A loop proline, flanked by a glycine on one side and two tyrosines on the other, is the landmark of this site on a transglycosylase SLT domain-containing protein. A 78-residue minibinder faces that loop and the nearby helices with its own second and third helices. All structures and outcomes here are predictions, with no measured affinities behind them.

Target sequence: MLTRRFFLLSLSALAACGGSPHPMAKPDYNPPLHPGETTELRVLINRYSDHYGVPRTLTHRVIQRESRYRANARNGPYYGLMQILPQTARGMGFKGKPKDLLDAETNLKYAVKYLRGAWLLADGSEDRAVMWYAKGYYYEAKRRGMLKETGLR

Starting binder: MVELTPEERRKLRRFARRAARRLRRVPEEEDGEVFEELFEEGLELIASEFSDDEKEQIELFFRLRDEFYKAFEEVAEE

The two are predicted to dock like this:
């Protein structure tokens, strides 16, 4: 599990309890396609965002930062469109081999589920959600009593 | 942007390159856990630059991650 070895520096506590991060947006997210994004990928990204109740804008922000829409991206132990660790994906229910996370839909299925947890801890801030996704949030979820809601238990 | 001293930059770059080389020898099944440990060590190298300001904390976090990604690329070319 990512978080069992994660050591947090004593950073200031993020601000207060937010309400649930309900989809503020199911607007038609329709900017021009980002560099590297295809029409088919846009459909998948938005579908999994809606399925897990994550704002479409947030999922696209994560993808832009993590891979710039390259489904085959690798950086050290990170895989694919949303640069997920295989052990994190397994915590979200993934049962395949790490290289299967280079498939865009497979990646989205487990990485957007994980992003949902980061969003729940973000108190309505997409900046915080991007940080929690990249950093890992097991300890924060445990501290707030939210392991069940974030899918870590 | 939070500013690292030249000494801290050199330490961080050197550490990230060593970490990237170590990760190449770690089995794929274990490299995520090993990387998490190495990343925490990297955060300790720059702990003196951390502040109570949340935006600065987030900036430092991503700067460390960028150094690791750069090191992964450099070591993969060796």
């Amino acid at each position: 599990m990512l978080t069992r070895r994660f050591f947090l520096l004593s950073l200031s506590a993020l601000a207060a309890c937010g309400g649930s991060p309900h989809p503020m947006a199911k607007p038609d997210y329709n900017p021009p396609l980002h560099p590297g994004e295809t029409t088919e990928l846009r459909v998948l990204i938005n579908r999994y965002s809606d399925h897990y109740g994550v704002p479409r804008t947030l999922t696209h922000r994560v993808i832009q930062r993590e891979s710039r829409y390259r489904a085959n991206a690798r950086n050290g132990p990170y895989y694919g469109l949303m640069q997920i660790l295989p052990q994190t994906a397994r915590g979200m229910g993934f049962k395949g081999k790490p290289k299967d996370l280079l498939d865009a839909e497979t990646n989205l299925k487990y990485a957007v589920k994980y992003l949902r947890g980061a969003w729940l801890l973000a108190d309505g801030s997409e900046d915080r959600a991007v940080m929690w996704y990249a950093k890992g949030y097991y300890y924060e979820a445990k501290r707030r009593g939210m392991l069940k809601e974030t899918g870590l238990r | 942007m939070v500013e690292l001293t030249p000494e801290e930059r050199r330490k961080l770059r050197r550490f990230a390159r060593r970490a990237a080389r170590r990760l190449r020898r770690v089995p794929e099944e274990e490299d995520g856990e090993v990387f998490e440990e190495l990343f925490e060590e990297g955060l300790e190298l720059i702990a003196s630059e951390f502040s109570d300001d949340e935006k600065e904390q987030i900036e430092l976090f991503f700067r460390l991650r960028d150094e690791f990604y750069k090191a992964f690329e450099e070591v993969a070319e060796e």

Each variant is built on the reference, the best design so far, and compared with it. The starting binder is the first reference.

## Variant 1: Phe61Tyr

Binder Phe61, in helix 3, rests against target Ala134 and Lys135. Changing it to tyrosine is disfavored by the calculation, and no reliable pose emerges. The added hydroxyl may fit poorly against a methyl group and the hydrocarbon stem of a lysine.

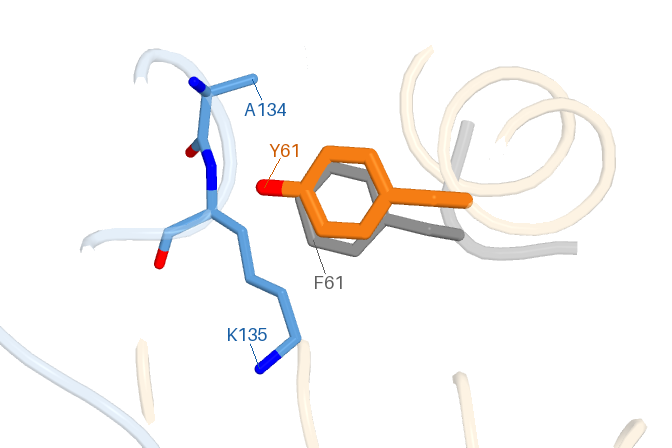
Phe61Tyr beside target Ala134 and Lys135, with the old side chain gray, the new one orange and target residues blue. These views use one predicted model apiece and draw its polar contacts as dashes; the text follows the consensus of the predictions, so the two can differ.

## Variant 2: Phe61Glu

The same ring on target Ala134 and Lys135 becomes glutamate. The calculation strongly disfavors this and cannot place the binder with confidence. Both substitutions suggest that this patch prefers a nonpolar partner.

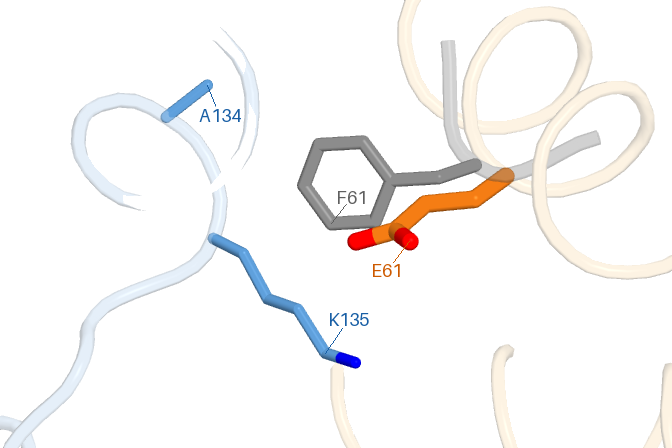
Phe61Glu overlaid on the reference pose, with target Ala134 and Lys135.

## Variant 3: Gly32Ala/Glu54Tyr

Gly32, in helix 2, grazes target Pro77, Leu85 and Gln87. Glu54, in helix 3, touches target Leu14 and forms a salt bridge with Arg128. Together the changes are disfavored. In a shifted pose, Ala32 meets target Leu85, and Tyr54 lies against Arg128 without pairing charges. The lost bridge is a plausible cause, though neither change is isolated.

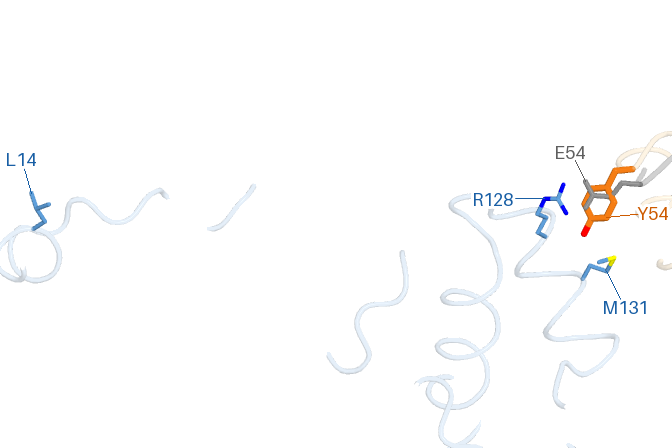
Glu54Tyr with target Leu14, Arg128 and Met131.

## Variant 4: Phe72Asn

Phe72, in helix 3, covers the target loop at Asn75, Gly76 and Pro77. The calculation is indifferent to asparagine here. Asn72 only brushes Gly76, but the binder moves, bringing Phe39 onto target Tyr78 and Lys55 into a salt bridge with target Asp127. These gains may offset the missing ring.

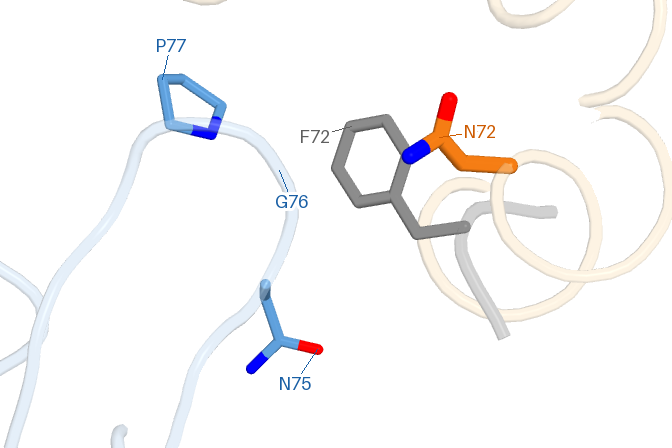
Phe72Asn with target Asn75, Gly76 and Pro77.

## Variant 5: Gly32Trp

Tryptophan replaces the glycine lying close to target Pro77, Leu85 and Gln87. This variant is heavily disfavored and has no dependable pose. There is probably too little room for an indole.

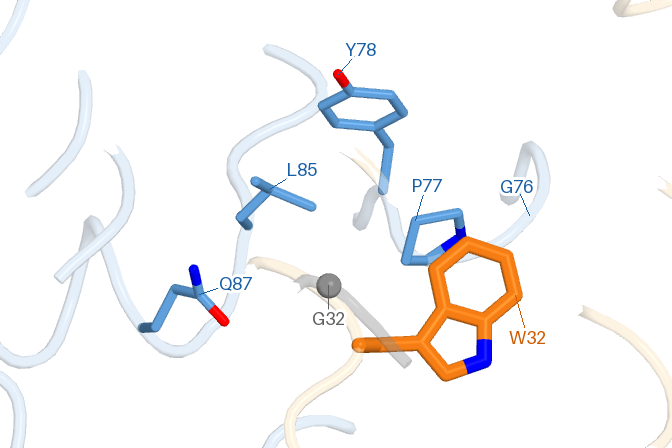
Gly32Trp overlaid on the reference pose, near target Pro77, Tyr78, Leu85 and Gln87.

## Variant 6: Arg65Tyr

The binder's Arg65, in helix 3, forms a salt bridge with target Glu66. Tyrosine in its place is strongly disfavored by the calculation, leaving the pose uncertain. A neutral ring cannot balance the glutamate's charge, which likely explains the cost.

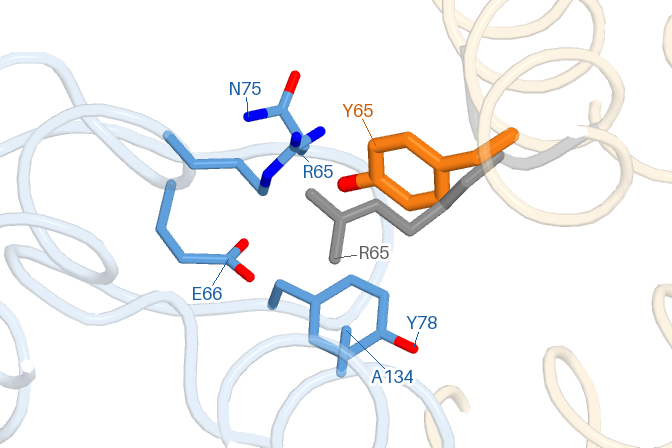
Binder Arg65Tyr overlaid on the reference pose, near target Arg65, Glu66 and Tyr78.

## Variant 7: Glu54Gln

Glutamine preserves the size of Glu54, which contacts target Leu14 and Arg128, but removes its charge. The calculation disfavors the swap. The pose shifts, and Gln54 touches Arg128 with no salt bridge. As with tyrosine, the missing charge appears to matter.

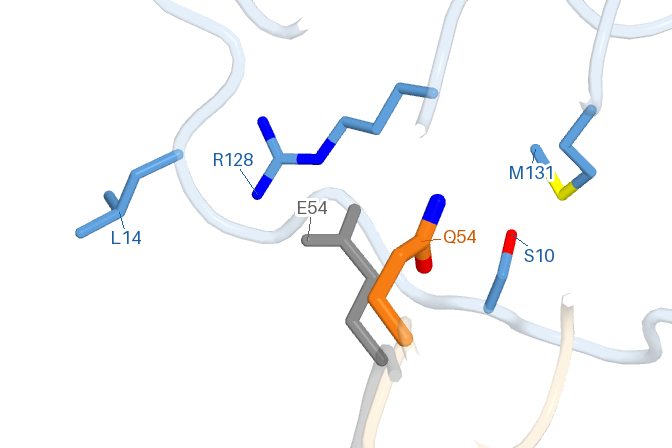
Glu54Gln with target Ser10, Leu14, Arg128 and Met131.

## Variant 8: Glu28Ile

Glu28, in helix 2, hydrogen-bonds to target Tyr79 and leans on Pro98. Isoleucine comes out level with the reference. The binder repositions, leaving Ile28 in faint contact with target Gln87, so the glutamate's contacts seem dispensable in this background.

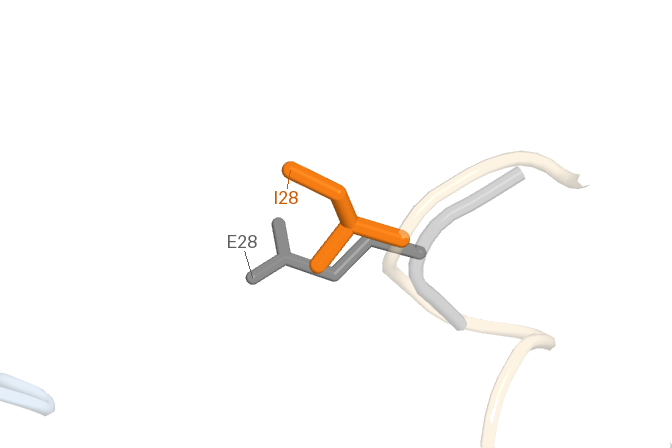
Glu28Ile with the old binder overlaid on the new pose and no target residue near enough to draw.

## Variant 9: Gln57Leu

Gln57, in helix 3, hardly reaches target Leu11. Leucine here is disfavored. It finds no stable partner in the shifted pose, although binder Phe50 gains target Phe6. The contacts do not explain the decline.

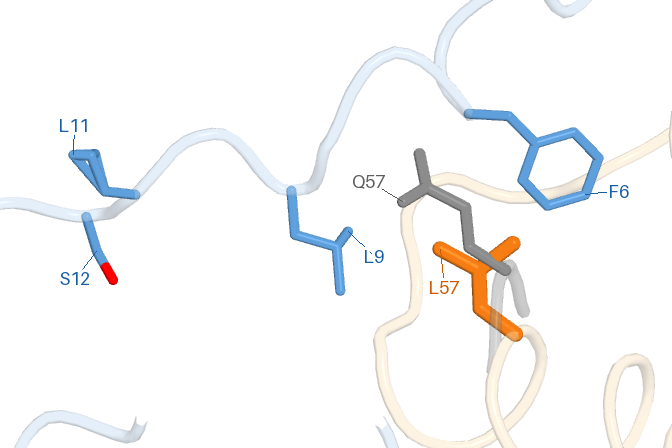
Gln57Leu with target Phe6, Leu9, Leu11 and Ser12.

## Variant 10: Glu33Asp

This change shortens a helix 2 side chain that skims target Gln87. It is neither favored nor disfavored. The pose adjusts and Asp33 hydrogen-bonds to Gln87, perhaps gaining little because such a bond must compete with water.

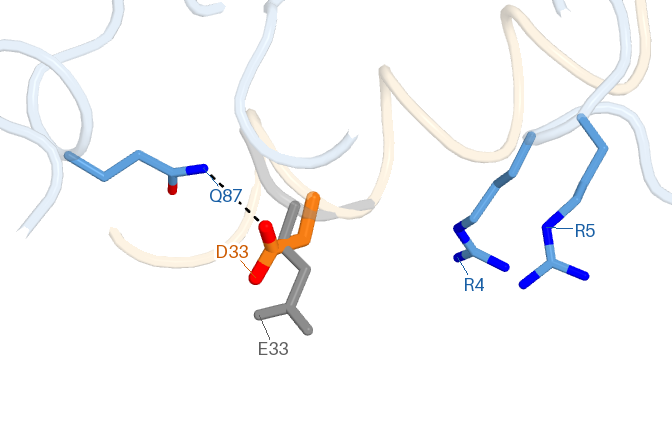
Glu33Asp with target Arg4, Arg5 and Gln87.

## Variant 11: Tyr69Val

Tyr69, in helix 3, sits against target Asn75 and Tyr78. Valine is disfavored by the calculation, which settles on no trustworthy pose. This side chain may be too short to reach the loop.

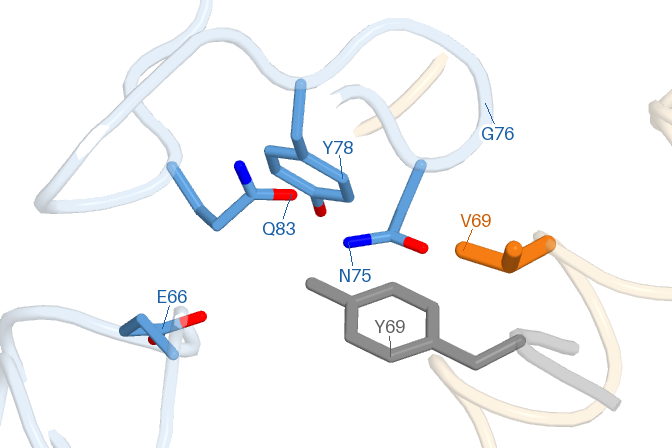
Tyr69Val near target Glu66, Asn75 and Tyr78.

## Variant 12: Phe72Trp

The ring over target Asn75, Gly76 and Pro77 grows into an indole. The calculation strongly favors it, and this variant becomes the reference. With the pose shifted, Trp72 lies on Gly76 and Pro77. Glycine's exposed backbone and proline's ring probably make a good seat for a broad aromatic face.

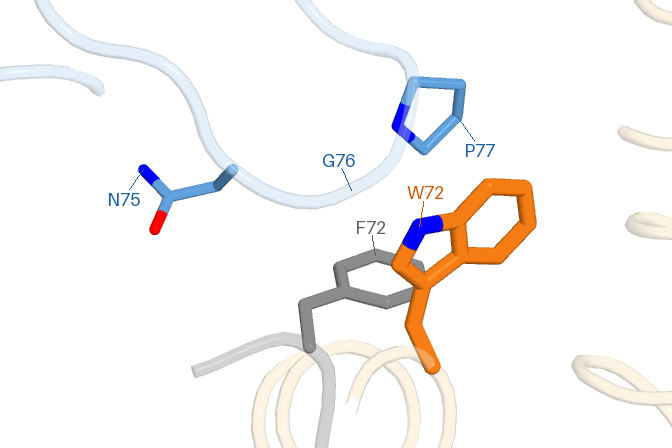
Phe72Trp with target Asn75, Gly76 and Pro77.

## Variant 13: Phe35Leu

In the new reference, Phe35 of helix 2 contacts target Tyr78, Leu85 and Lys135. Leucine is favored and is carried forward. It keeps only Tyr78, but the backbone of binder Gly32 now hydrogen-bonds to target Gln87, and Phe39 reaches target Lys135. A smaller side chain may let the helix settle better.

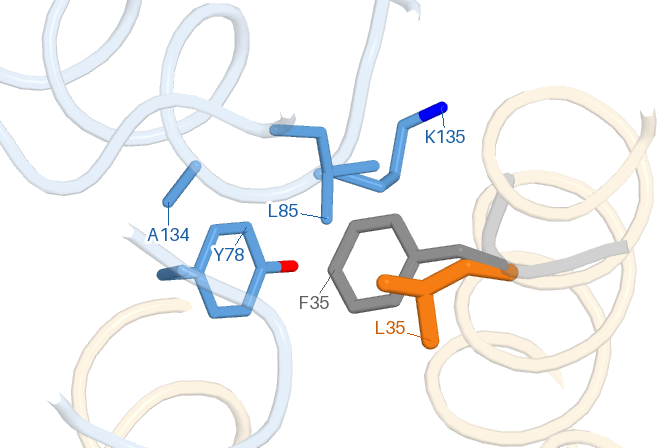
Phe35Leu with target Tyr78, Leu85, Ala134 and Lys135.

## Variant 14: Glu33Lys/Leu35Phe

Glu33 lightly touches target Gln87, while Leu35 rests on target Tyr78. Changing both leaves the calculation without a preference, so the reference stands. Lys33 reaches target Tyr138 and Tyr139, and Phe35 meets Pro77 and Leu85. These gains may be cancelled by the loss of backbone hydrogen bonds to Gln87 and of Glu28's salt bridge to target Arg90.

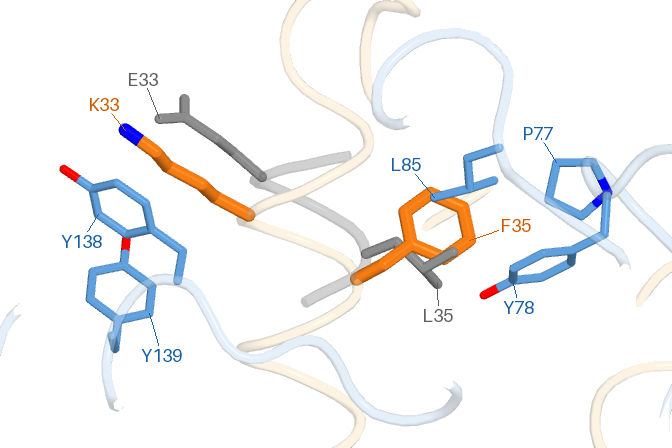
Glu33Lys/Leu35Phe with target Pro77, Tyr78, Leu85, Tyr138 and Tyr139.

## Variant 15: Asp31Arg/Tyr69Ile

Asp31, in helix 2, grazes target Leu85 and Gln87, and Tyr69 contacts target Asn75 and Tyr78. Favored by the calculation, the pair enters the reference. Ile69, a carbon larger than valine, keeps both loop contacts. The backbones of Arg31 and Glu33 hydrogen-bond to Gln87, and Glu28 trades target Arg90 for Tyr79. Better seating of helix 2 may help, but neither change can be credited alone.

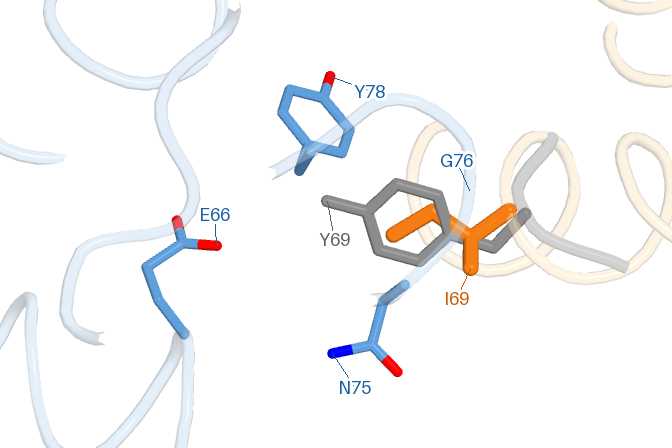
Tyr69Ile with target Glu66, Asn75, Gly76 and Tyr78.

## Variant 16: Glu36Asp

Glu36, in helix 2, lies along target Gly136, Tyr137 and Tyr138, hydrogen-bonding to the backbone of both tyrosines. Aspartate makes no clear difference and is not kept. It retains the bond to Tyr138, and a new salt bridge from binder Glu40 to target Arg143 may compensate for its shorter reach.

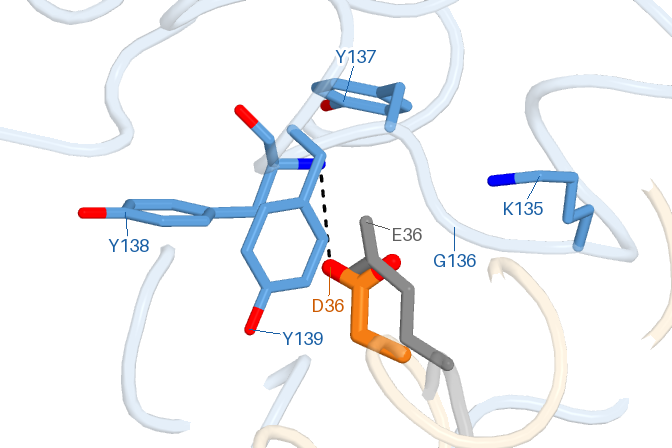
Glu36Asp with target Lys135 through Tyr139.

## Variant 17: Leu35Met/Trp72Val

Leu35 now touches target Tyr78 and Leu85, while Trp72 covers target Gly76 and Pro77. The calculation disfavors this combination. Met35 adds contact with Pro77, but Val72 scarcely reaches the loop, and helix 2 loses hydrogen bonds to target Tyr79 and Gln87. Removing the indole is a likely cause, though methionine may contribute.

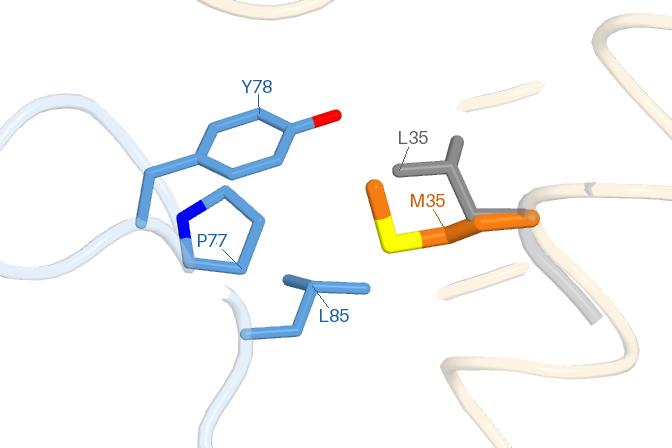
Leu35Met with target Pro77, Tyr78 and Leu85.

## Variant 18: Glu28Gly/Ile69Tyr

Glu28 hydrogen-bonds to target Tyr79 and lies against Pro86 and Pro98, while Ile69 meets target Asn75 and Tyr78. The double change is strongly disfavored. Tyr69 keeps the same partners, whereas Gly28 merely brushes target Gln87. Glycine removes contacts and may loosen the helix, but its effect cannot be separated from the tyrosine's.

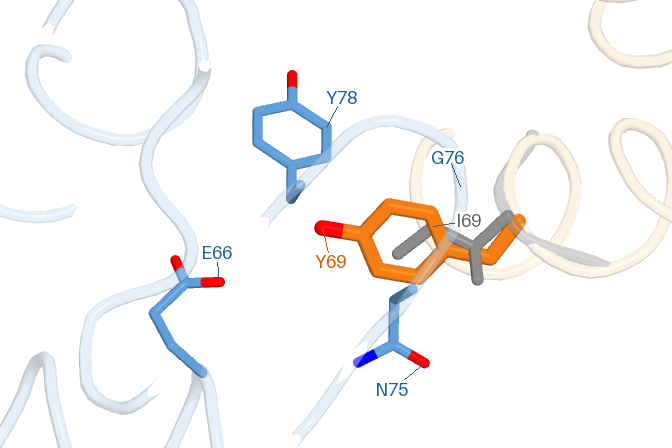
Ile69Tyr with target Glu66, Asn75, Gly76 and Tyr78.

## Variant 19: Phe39Gln

Phe39, in helix 2, presses against target Lys135. Glutamine is disfavored by the calculation, even though it keeps that contact and hydrogen-bonds to the target backbone at Ala134 and Lys135. Those bonds may not repay the loss of the nonpolar ring and of Glu28's bond to target Tyr79.

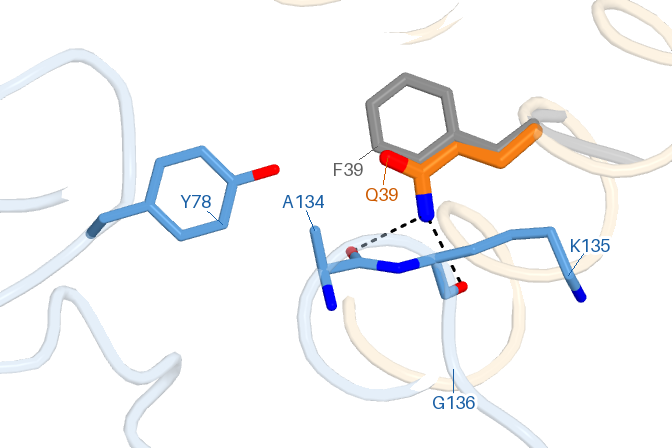
Phe39Gln with the old binder overlaid on the new pose, near target Tyr78, Ala134, Lys135 and Gly136.

## What the target wants

The best design is variant 15, which carries Asp31Arg/Phe35Leu/Tyr69Ile/Phe72Trp. The calculation strongly favors it over the start and predicts its interface with confidence.

Final binder: MVELTPEERRKLRRFARRAARRLRRVPEEERGEVLEELFEEGLELIASEFSDDEKEQIELFFRLRDEFIKAWEEVAEE

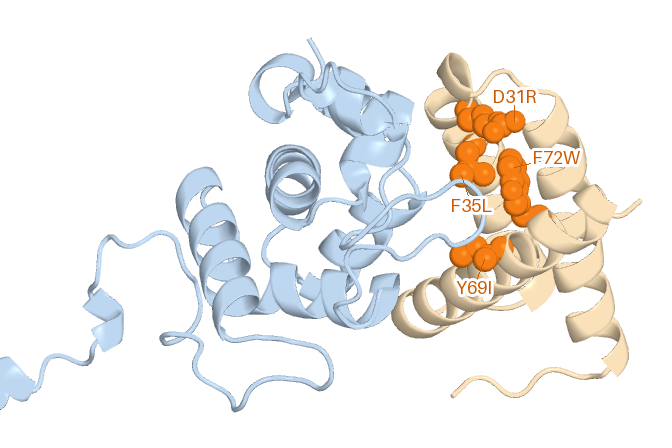
The final complex, with the target pale blue, the binder pale orange and side chains that differ from the start as orange spheres.

On binder helix 3, the predictions favor tryptophan at 72 over target Gly76 and Pro77, and phenylalanine at 61 against target Ala134 and Lys135. Binder Ile58 and Phe62 extend this nonpolar face around target Met131, though neither is varied. Isoleucine at 69 suits target Asn75 and Tyr78, at least alongside binder Arg31. Complementary charges complete the face, with binder Arg65 facing target Glu66 and binder Glu54 facing target Arg128.

On helix 2, the predictions favor leucine at 35 beside target Tyr78, phenylalanine at 39 on target Lys135, and a tiny residue at 32, where the backbone approaches target Gln87. Binder Glu28 and Glu36 supply hydrogen bonds, although each tolerates a replacement in the background tested.

The changes to avoid, according to the predictions, are polar groups at 39 or 61, great bulk at 32, a side chain as short as valine at 69, and loss of the charge at 54 or 65.